# Reading a nanobody interface on a phage ABA sandwich domain

The target is a phage ABA sandwich domain-containing protein from Planctomycetota: MSLAFAIDQLYASGWEAIEPKDCQWFDDGRAFPSVHRVSEEFHIAGYTLVIKSVQLFDCYRAEWHDENGVATGAVVGSSECEAAVYALAQLRRNV

The starting binder is a 113-residue nanobody (VHH): EVQLVESGGGVVQPGGSLRLSCVASRISSRLSDAAWYRQTPGNQRDWLATINRSGDYHYADSVKGRFTVSRDNAKNTVYLQMNSLRPEDTALYYCRDFGHSYWGQGTLVTVSS

Structure prediction before any mutation:
């Protein structure tokens, strides 16, 4: 997967940059949230997002846990940003 | 299905102005965050300006100070005001709604003396 695809999925979930605060810019003019902003949006939704590198596969796993610490979902991306953006898209699709 | 219709293109002299419009074709679908692009033959679409649904905006350096993006959410329309037009602004102009991956037909802007 690519960052462009993750951004596509995020906007398809109905996400909007209310303000471009704590966002990064993709080269096609779309704003997308930083890892920090994604983590804040997970927190507001009642989850803790954790992103760890998986060095064997040269990728990143983004996993989120509910208030009881129970793993609720996970995604994989080729970078921290990609994994975070894709995770947020998945969270919004499953609500 | 949402379709976007660009309009307002035409022929104008250097230094002139044009206002482009982008409207969603279905009343029940509202525009999300949106942007304007332009394309010349043999090239990829170049991003020009983004406006989110709240009205915050961002411009490419090449058009900053000359182009203004705006929107009227009641009319489900996004605008591009183009001032101080130059021959290099000649292109096919497109809008994009980020919630959808559909491109419209575009509107042609020609800047020539």
């Amino acid at each position: 997967m690519s960052l462009a695809f993750a951004i596509d999925q995020l906007y398809a979930s109905g996400w909007e940059a209310i303000e471009p605060k704590d966002c990064q810019w993709f080269d096609d003019g779309r704003a997308f949230p930083s890892v920090h902003r994604v983590s804040e949006e997970f927190h507001i939704a009642g989850y803790t997002l954790v992103i760890k590198s998986v060095q064997l596969f040269d990728c990143y796993r983004a996993e989120w846990h509910d208030e009881n610490g129970v793993a609720t979902g996970a995604v994989v991306g080729s970078s921290e940003c990609e994994a975070a953006v894709y995770a947020l898209a998945q969270l919004r699709r499953n609500v | 299905e949402v379709q976007l219709v660009e309009s307002g293109g035409g022929v104008v002299q250097p230094g002139g102005s044009l206002r482009l419009s982008c409207v969603a074709s279905r009343i029940s679908s509202r525009l999300s965050d949106a942007a304007w692009y332009r394309q010349t033959p043999g090239n990829q679409r170049d991003w020009l300006a983004t406006i989110n649904r709240s009205g915050d905006y961002h411009y490419a350096d090449s058009v900053k100070g000359r182009f203004t993006v705006s929107r009227d959410n009641a009319k489900n329309t996004v605008y591009l005001q183009m001032n101080s037009l130059r021959p290099e602004d000649t292109a096919l102009y497109y809008c994009r709604d980020f919630g959808h991956s559909y491109w419209g037909q575009g509107t042609l802007v020609t800047v020539s003396s």

The site on the target comprises helix residues D8, Y11 and A12, a loop from G14 to P20, and a strand-and-loop stretch from W25 to A31. Numbering runs sequentially along each chain and follows no antibody scheme. All structures and outcomes here are computed, and none has been confirmed by experiment.

Each variant carries substitutions in the binder and is compared with the baseline, the best design so far.

## CDR2 and CDR3

Binder N52 in CDR2 grazes target A17 through P20, while F98 in CDR3 packs against target Y11 and R30. Is N52M+F98Y a predicted upgrade?

Prediction: No, a downgrade. The variant has no reliable pose, and this pairing cannot show which substitution is responsible.

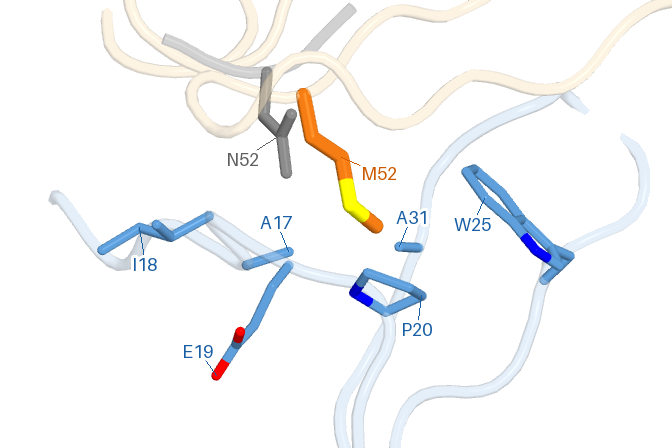
N52M beside target A17 to P20, W25 and A31, with the old side chain gray, the new one orange and target residues blue. Each close-up shows one of several predicted models, with close polar atoms joined by dashes; only those that persist from model to model count as bonds in the text.

Binder D56 in CDR2 rests on target P20. Is modelled binding lower or higher after D56Y?

Prediction: Higher. Y56 packs on target I18 as well as P20, although binder R30 loses its salt bridge to target E16. An aromatic ring probably suits these nonpolar residues better than a carboxylate does. D56Y joins the baseline.

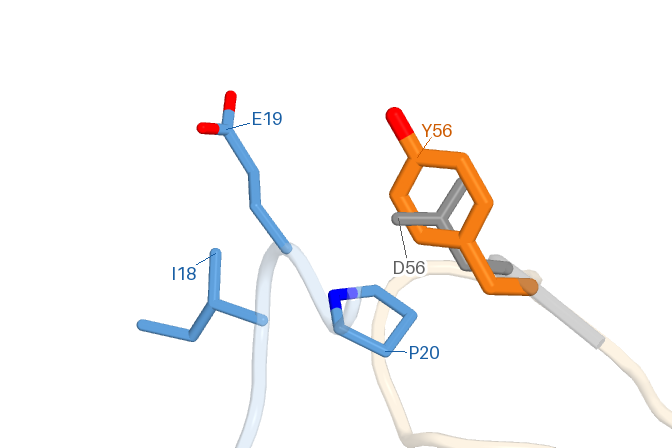
D56Y with target I18, E19 and P20.

In this baseline, binder N52 hydrogen-bonds to the backbone of target I18. Is predicted binding preserved, improved or reduced following N52S?

Prediction: Preserved. S52 only brushes target A17. Binder S54 shifts its backbone hydrogen bond from target I18 to A17, and binder R30 regains target E16. The asparagine's hydrogen bond seems dispensable, but the baseline is unchanged.

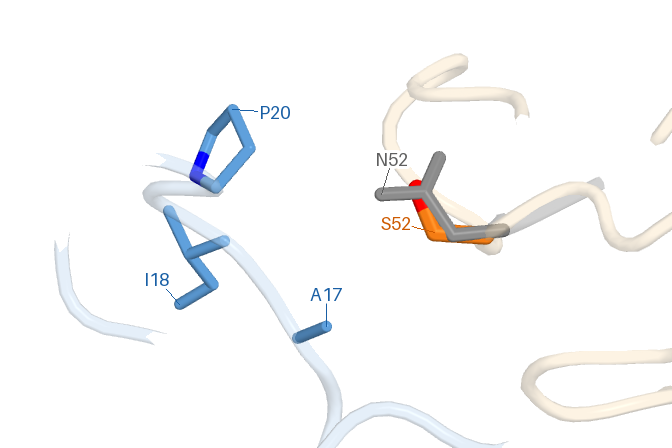
N52S with target A17, I18 and P20.

## CDR1 and CDR3

Binder S32 in CDR1 hydrogen-bonds to target E16, and G99 in CDR3 lies lightly against target Y11 and A12. Which label fits the modelled effect of S32D+G99R: beneficial, detrimental or neutral?

Prediction: Detrimental, strongly so. D32 makes no steady contact, and R99 merely skims target Y11 and G14 to E16. Binder D33 and S54 lose hydrogen bonds to the target loop, and binder R96 stops packing on target R30. Repulsion between D32 and target E16 is plausible, though neither substitution is isolated.

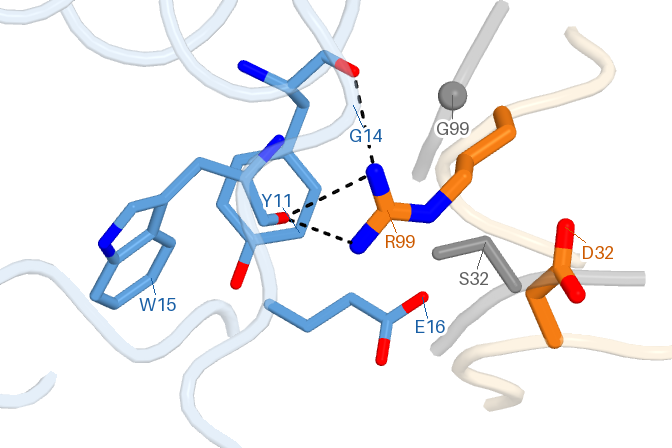
S32D+G99R with target Y11, G14, W15 and E16.

## Around target Y11, W25 and R30

Binder H58 in CDR2 packs on target W25, and F98 on target Y11 and R30. Does the model rate H58R+F98L an upgrade?

Prediction: No, a large downgrade. No dependable pose emerges, and either substitution could be the cause.

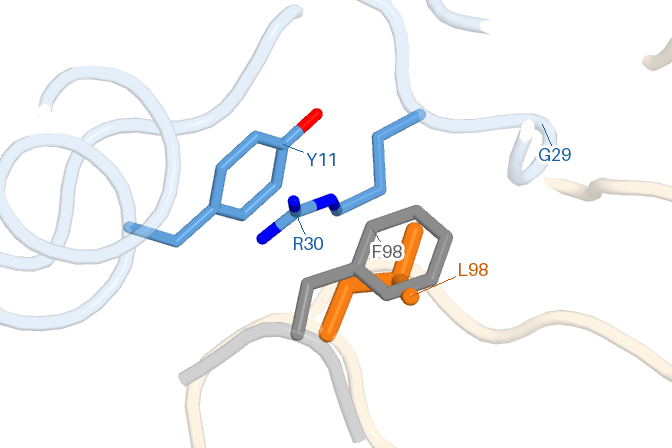
F98L with target Y11, G29 and R30.

F98Y alone adds a hydroxyl to the binder ring that meets target Y11 and R30. Is computed binding lower or higher?

Prediction: Much lower. The binder's placement becomes uncertain. The ring may occupy a space with no room or hydrogen-bond partner for the hydroxyl. F98Y could therefore account for the N52M+F98Y result.

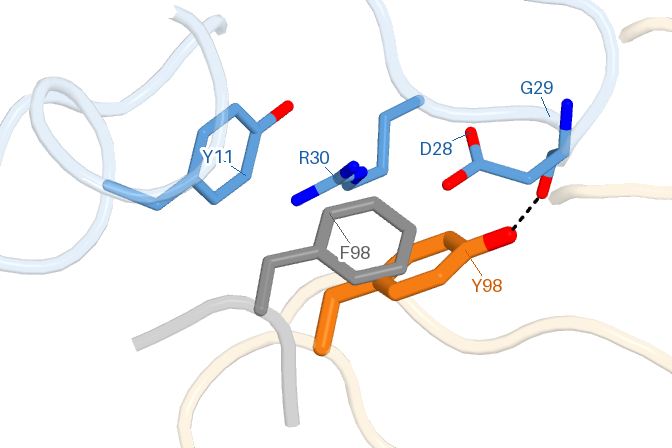
F98Y with target Y11, D28, G29 and R30.

F98L alone replaces that same ring with a branched aliphatic group. Is expected binding preserved, improved or reduced?

Prediction: Greatly reduced, again without a trustworthy pose. Hydrophobicity alone seems insufficient, perhaps because a flat face fits better against target Y11 and R30. This substitution is enough to explain the H58R+F98L result.

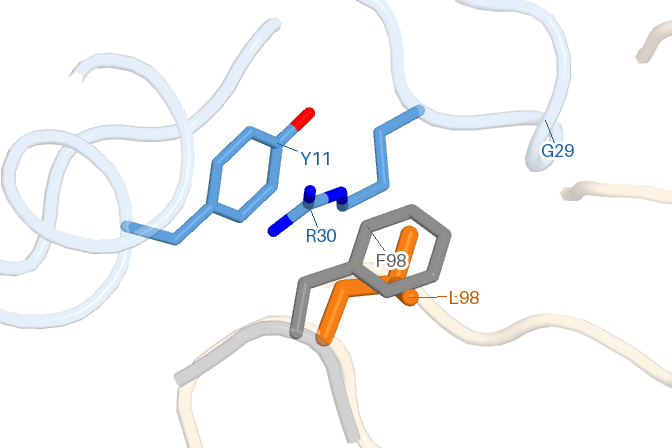
F98L with target Y11, G29 and R30.

## Along the target loop from E16 to P20

Binder Y56 covers target I18 and P20. Is Y56F predicted to be beneficial, detrimental or neutral?

Prediction: Neutral. F56 packs on target A17 through P20 and W25, while binder R30 gains a salt bridge to target E16 and binder S54 a hydrogen bond to the target's A17 backbone. These extra contacts bring no clear gain. The ring probably matters more than its hydroxyl, and Y56 stays.

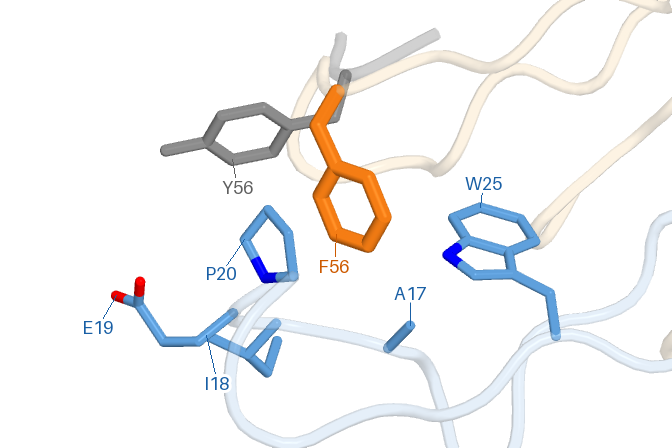
Y56F with target A17 to P20 and W25.

Binder R53 in CDR2 packs against target E16 and forms a salt bridge with it, while F98 meets target Y11 and R30. Is R53G+F98I a computed upgrade?

Prediction: No, a severe downgrade, with no credible pose. Losing the ring at 98 may suffice, as it does with leucine, so the value of R53 remains unresolved.

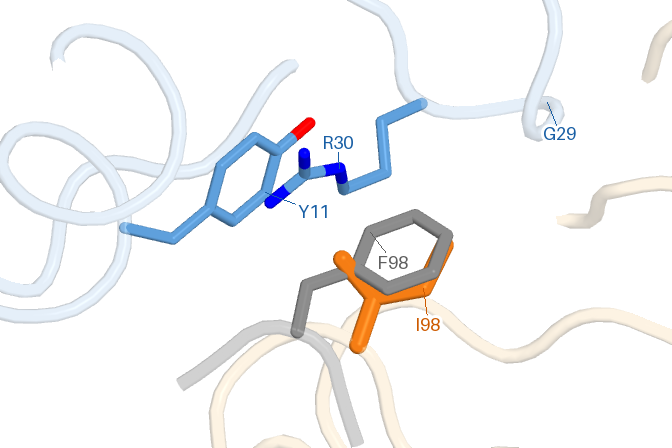
F98I with target Y11, G29 and R30.

Y56K puts a flexible, charged side chain where the binder's ring covers target I18 and P20. Is predicted binding lower or higher?

Prediction: Lower. K56 hardly reaches either residue, and the baseline keeps tyrosine. Both charged residues tried here trail the aromatic ones, suggesting that this patch rewards a broad nonpolar surface.

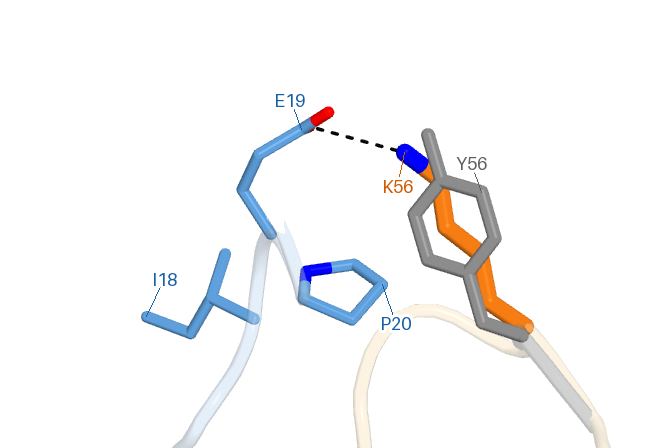
Y56K with target I18, E19 and P20.

## Target D8 and D28

Binder R96 in CDR3 forms salt bridges with target D8 and D28, and packs on target R30 despite their like charges. Is modelled binding preserved, improved or reduced following R96Q?

Prediction: Sharply reduced. The complex has no convincing pose. Glutamine can donate hydrogen bonds but cannot form salt bridges, which probably outweigh any repulsion from target R30.

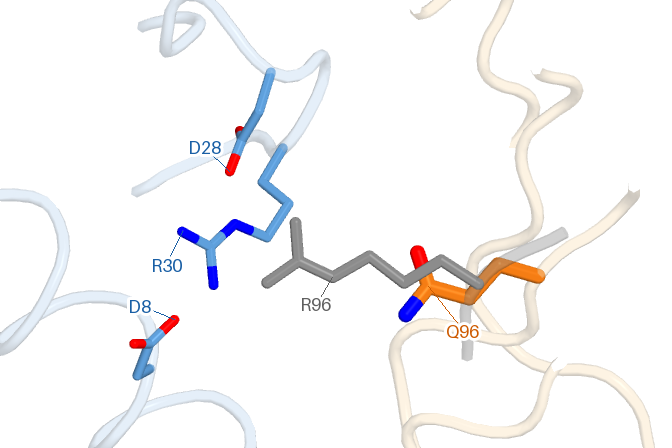
R96Q with target D8, D28 and R30.

R96N offers a shorter amide in place of the binder arginine bridging target D8 and D28. Is its expected effect beneficial, detrimental or neutral?

Prediction: Highly detrimental, and the pose is again unreliable. Together, the two amides suggest that this position needs positive charge, reach or both.

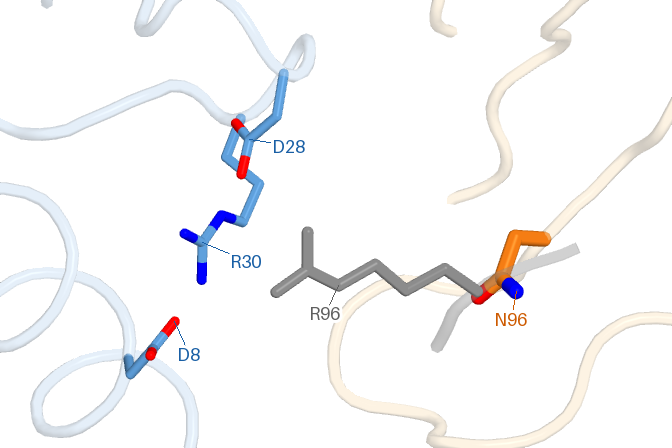
R96N with target D8, D28 and R30.

## Small polar residues in CDR2 and CDR1

Binder T50 in CDR2 packs on target W25 and hydrogen-bonds to the backbone of target G29. Is T50L an upgrade in the model?

Prediction: No, a major downgrade, with no well-defined pose. Leucine removes the hydroxyl and adds bulk, and either change could disturb a close fit.

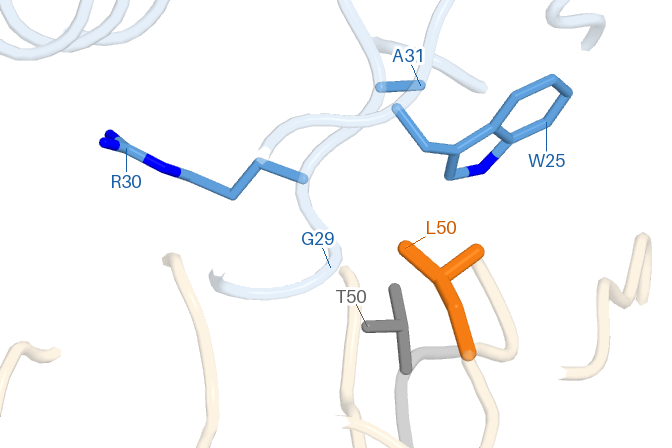
T50L with target W25, G29, R30 and A31.

Binder S32 hydrogen-bonds to target E16. Is computed binding lower or higher after S32P?

Prediction: Far lower. The binder cannot be placed with confidence. Proline lacks both a hydroxyl and a backbone NH, and may also distort CDR1. Like S32D+G99R, this result is consistent with target E16 needing a hydrogen-bond donor here.

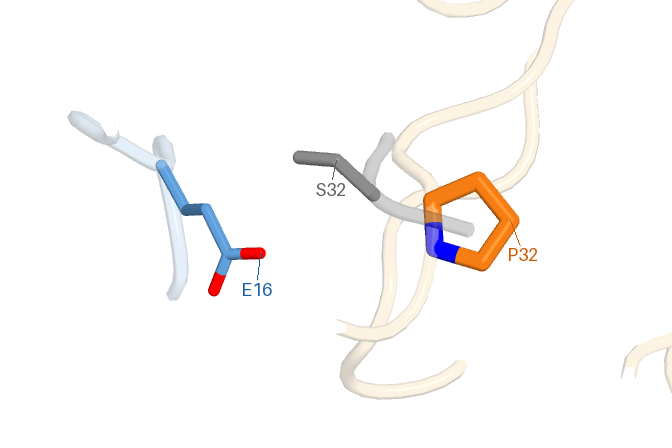
S32P laid onto the earlier design's pose, with target E16.

## Target W25 and its surroundings

Binder T50 contacts target W25 and G29, and F98 contacts target Y11 and R30. Is predicted binding preserved, improved or reduced following T50V+F98L?

Prediction: Heavily reduced, with no secure pose. Valine keeps threonine's shape without its hydroxyl, but F98L has a similar effect alone, so the hydroxyl's worth cannot be read from this variant.

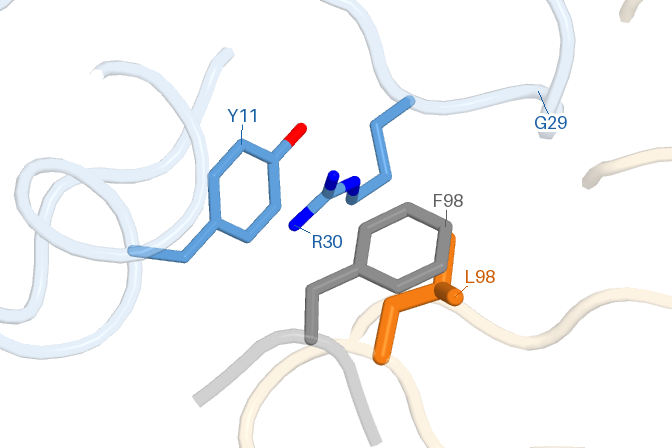
F98L with target Y11, G29 and R30.

Binder H58 lies on target W25, and G99 just reaches target Y11 and A12. Which label fits H58R+G99R in the model: beneficial, detrimental or neutral?

Prediction: Beneficial, and both substitutions enter the baseline. R58 still packs on target W25, R99 grazes target Y11, A12 and G14, and binder S54 gains packing on target I18. A cation–π interaction with target W25 or attraction to the acidic site may help, but the contacts explain little and neither arginine can be credited alone. Their earlier partners, F98L and S32D, now look the likelier causes of those losses.

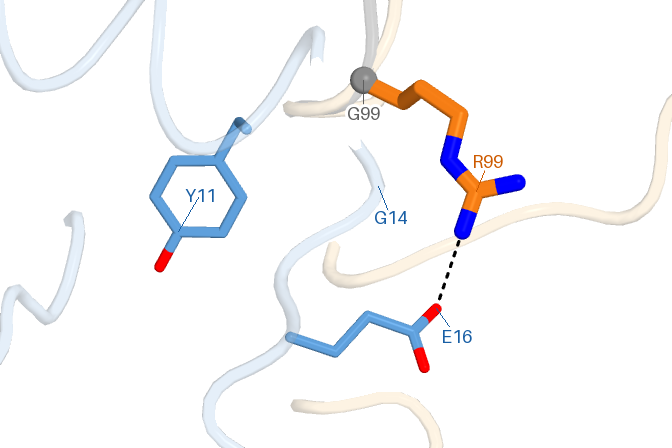
G99R with target Y11, G14 and E16.

In this baseline, binder N52 makes only faint contact with target A17 and P20. Is N52L a predicted upgrade?

Prediction: Yes, an upgrade, and it is kept. L52 packs on target A17 through P20 and W25. Binder S32 gains packing on target E16. Binder D33 leaves target Y11 and the like-charged E16, packing on target A17 and hydrogen-bonding to the target's I18 backbone. Leucine probably fills a nonpolar space that asparagine and serine leave open. Methionine, tried only alongside F98Y, remains unjudged.

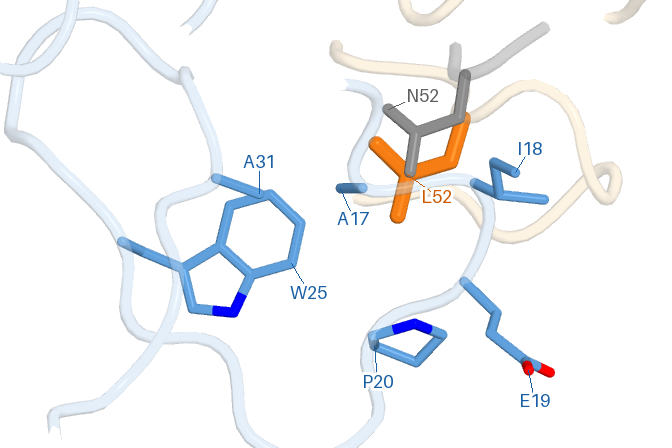
N52L with target A17 to P20, W25 and A31.

## What this target wants from a binder

The best design carries N52L+D56Y+H58R+G99R: EVQLVESGGGVVQPGGSLRLSCVASRISSRLSDAAWYRQTPGNQRDWLATILRSGYYRYADSVKGRFTVSRDNAKNTVYLQMNSLRPEDTALYYCRDFRHSYWGQGTLVTVSS

Its modelled interface is confident, and its predicted binding is far better than that of the starting nanobody.

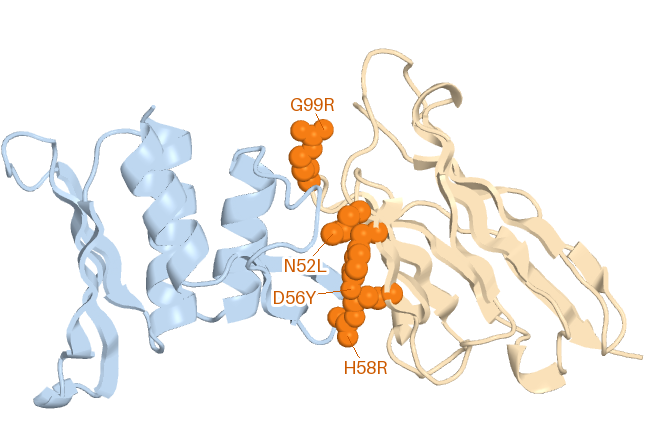
The whole final complex, with the target pale blue, the binder pale orange and side chains that differ from the start as orange spheres.

The predictions favor keeping binder F98 against target Y11 and R30, and binder R96 between target D8 and D28. They also favor small hydroxyl-bearing residues at binder positions 32 and 50, where serine meets target E16 and threonine meets target W25 and G29.

Along target A17 to P20 and W25, they favor nonpolar coverage: leucine at binder position 52 and tyrosine or phenylalanine at 56. Arginines at 58 and 99 are supported as a pair, with R99 packing on target Y11, G14 and E16 in the final model. Binder D33, Y37, W47, R53 and S54 also contact the target, but none is tested alone.

The predictions argue against tyrosine or leucine at binder position 98, neutral amides at 96, leucine at 50, proline at 32, and aspartate or lysine at 56. Aspartate at 32 and isoleucine at 98 are suspect too, although each appears only in combination.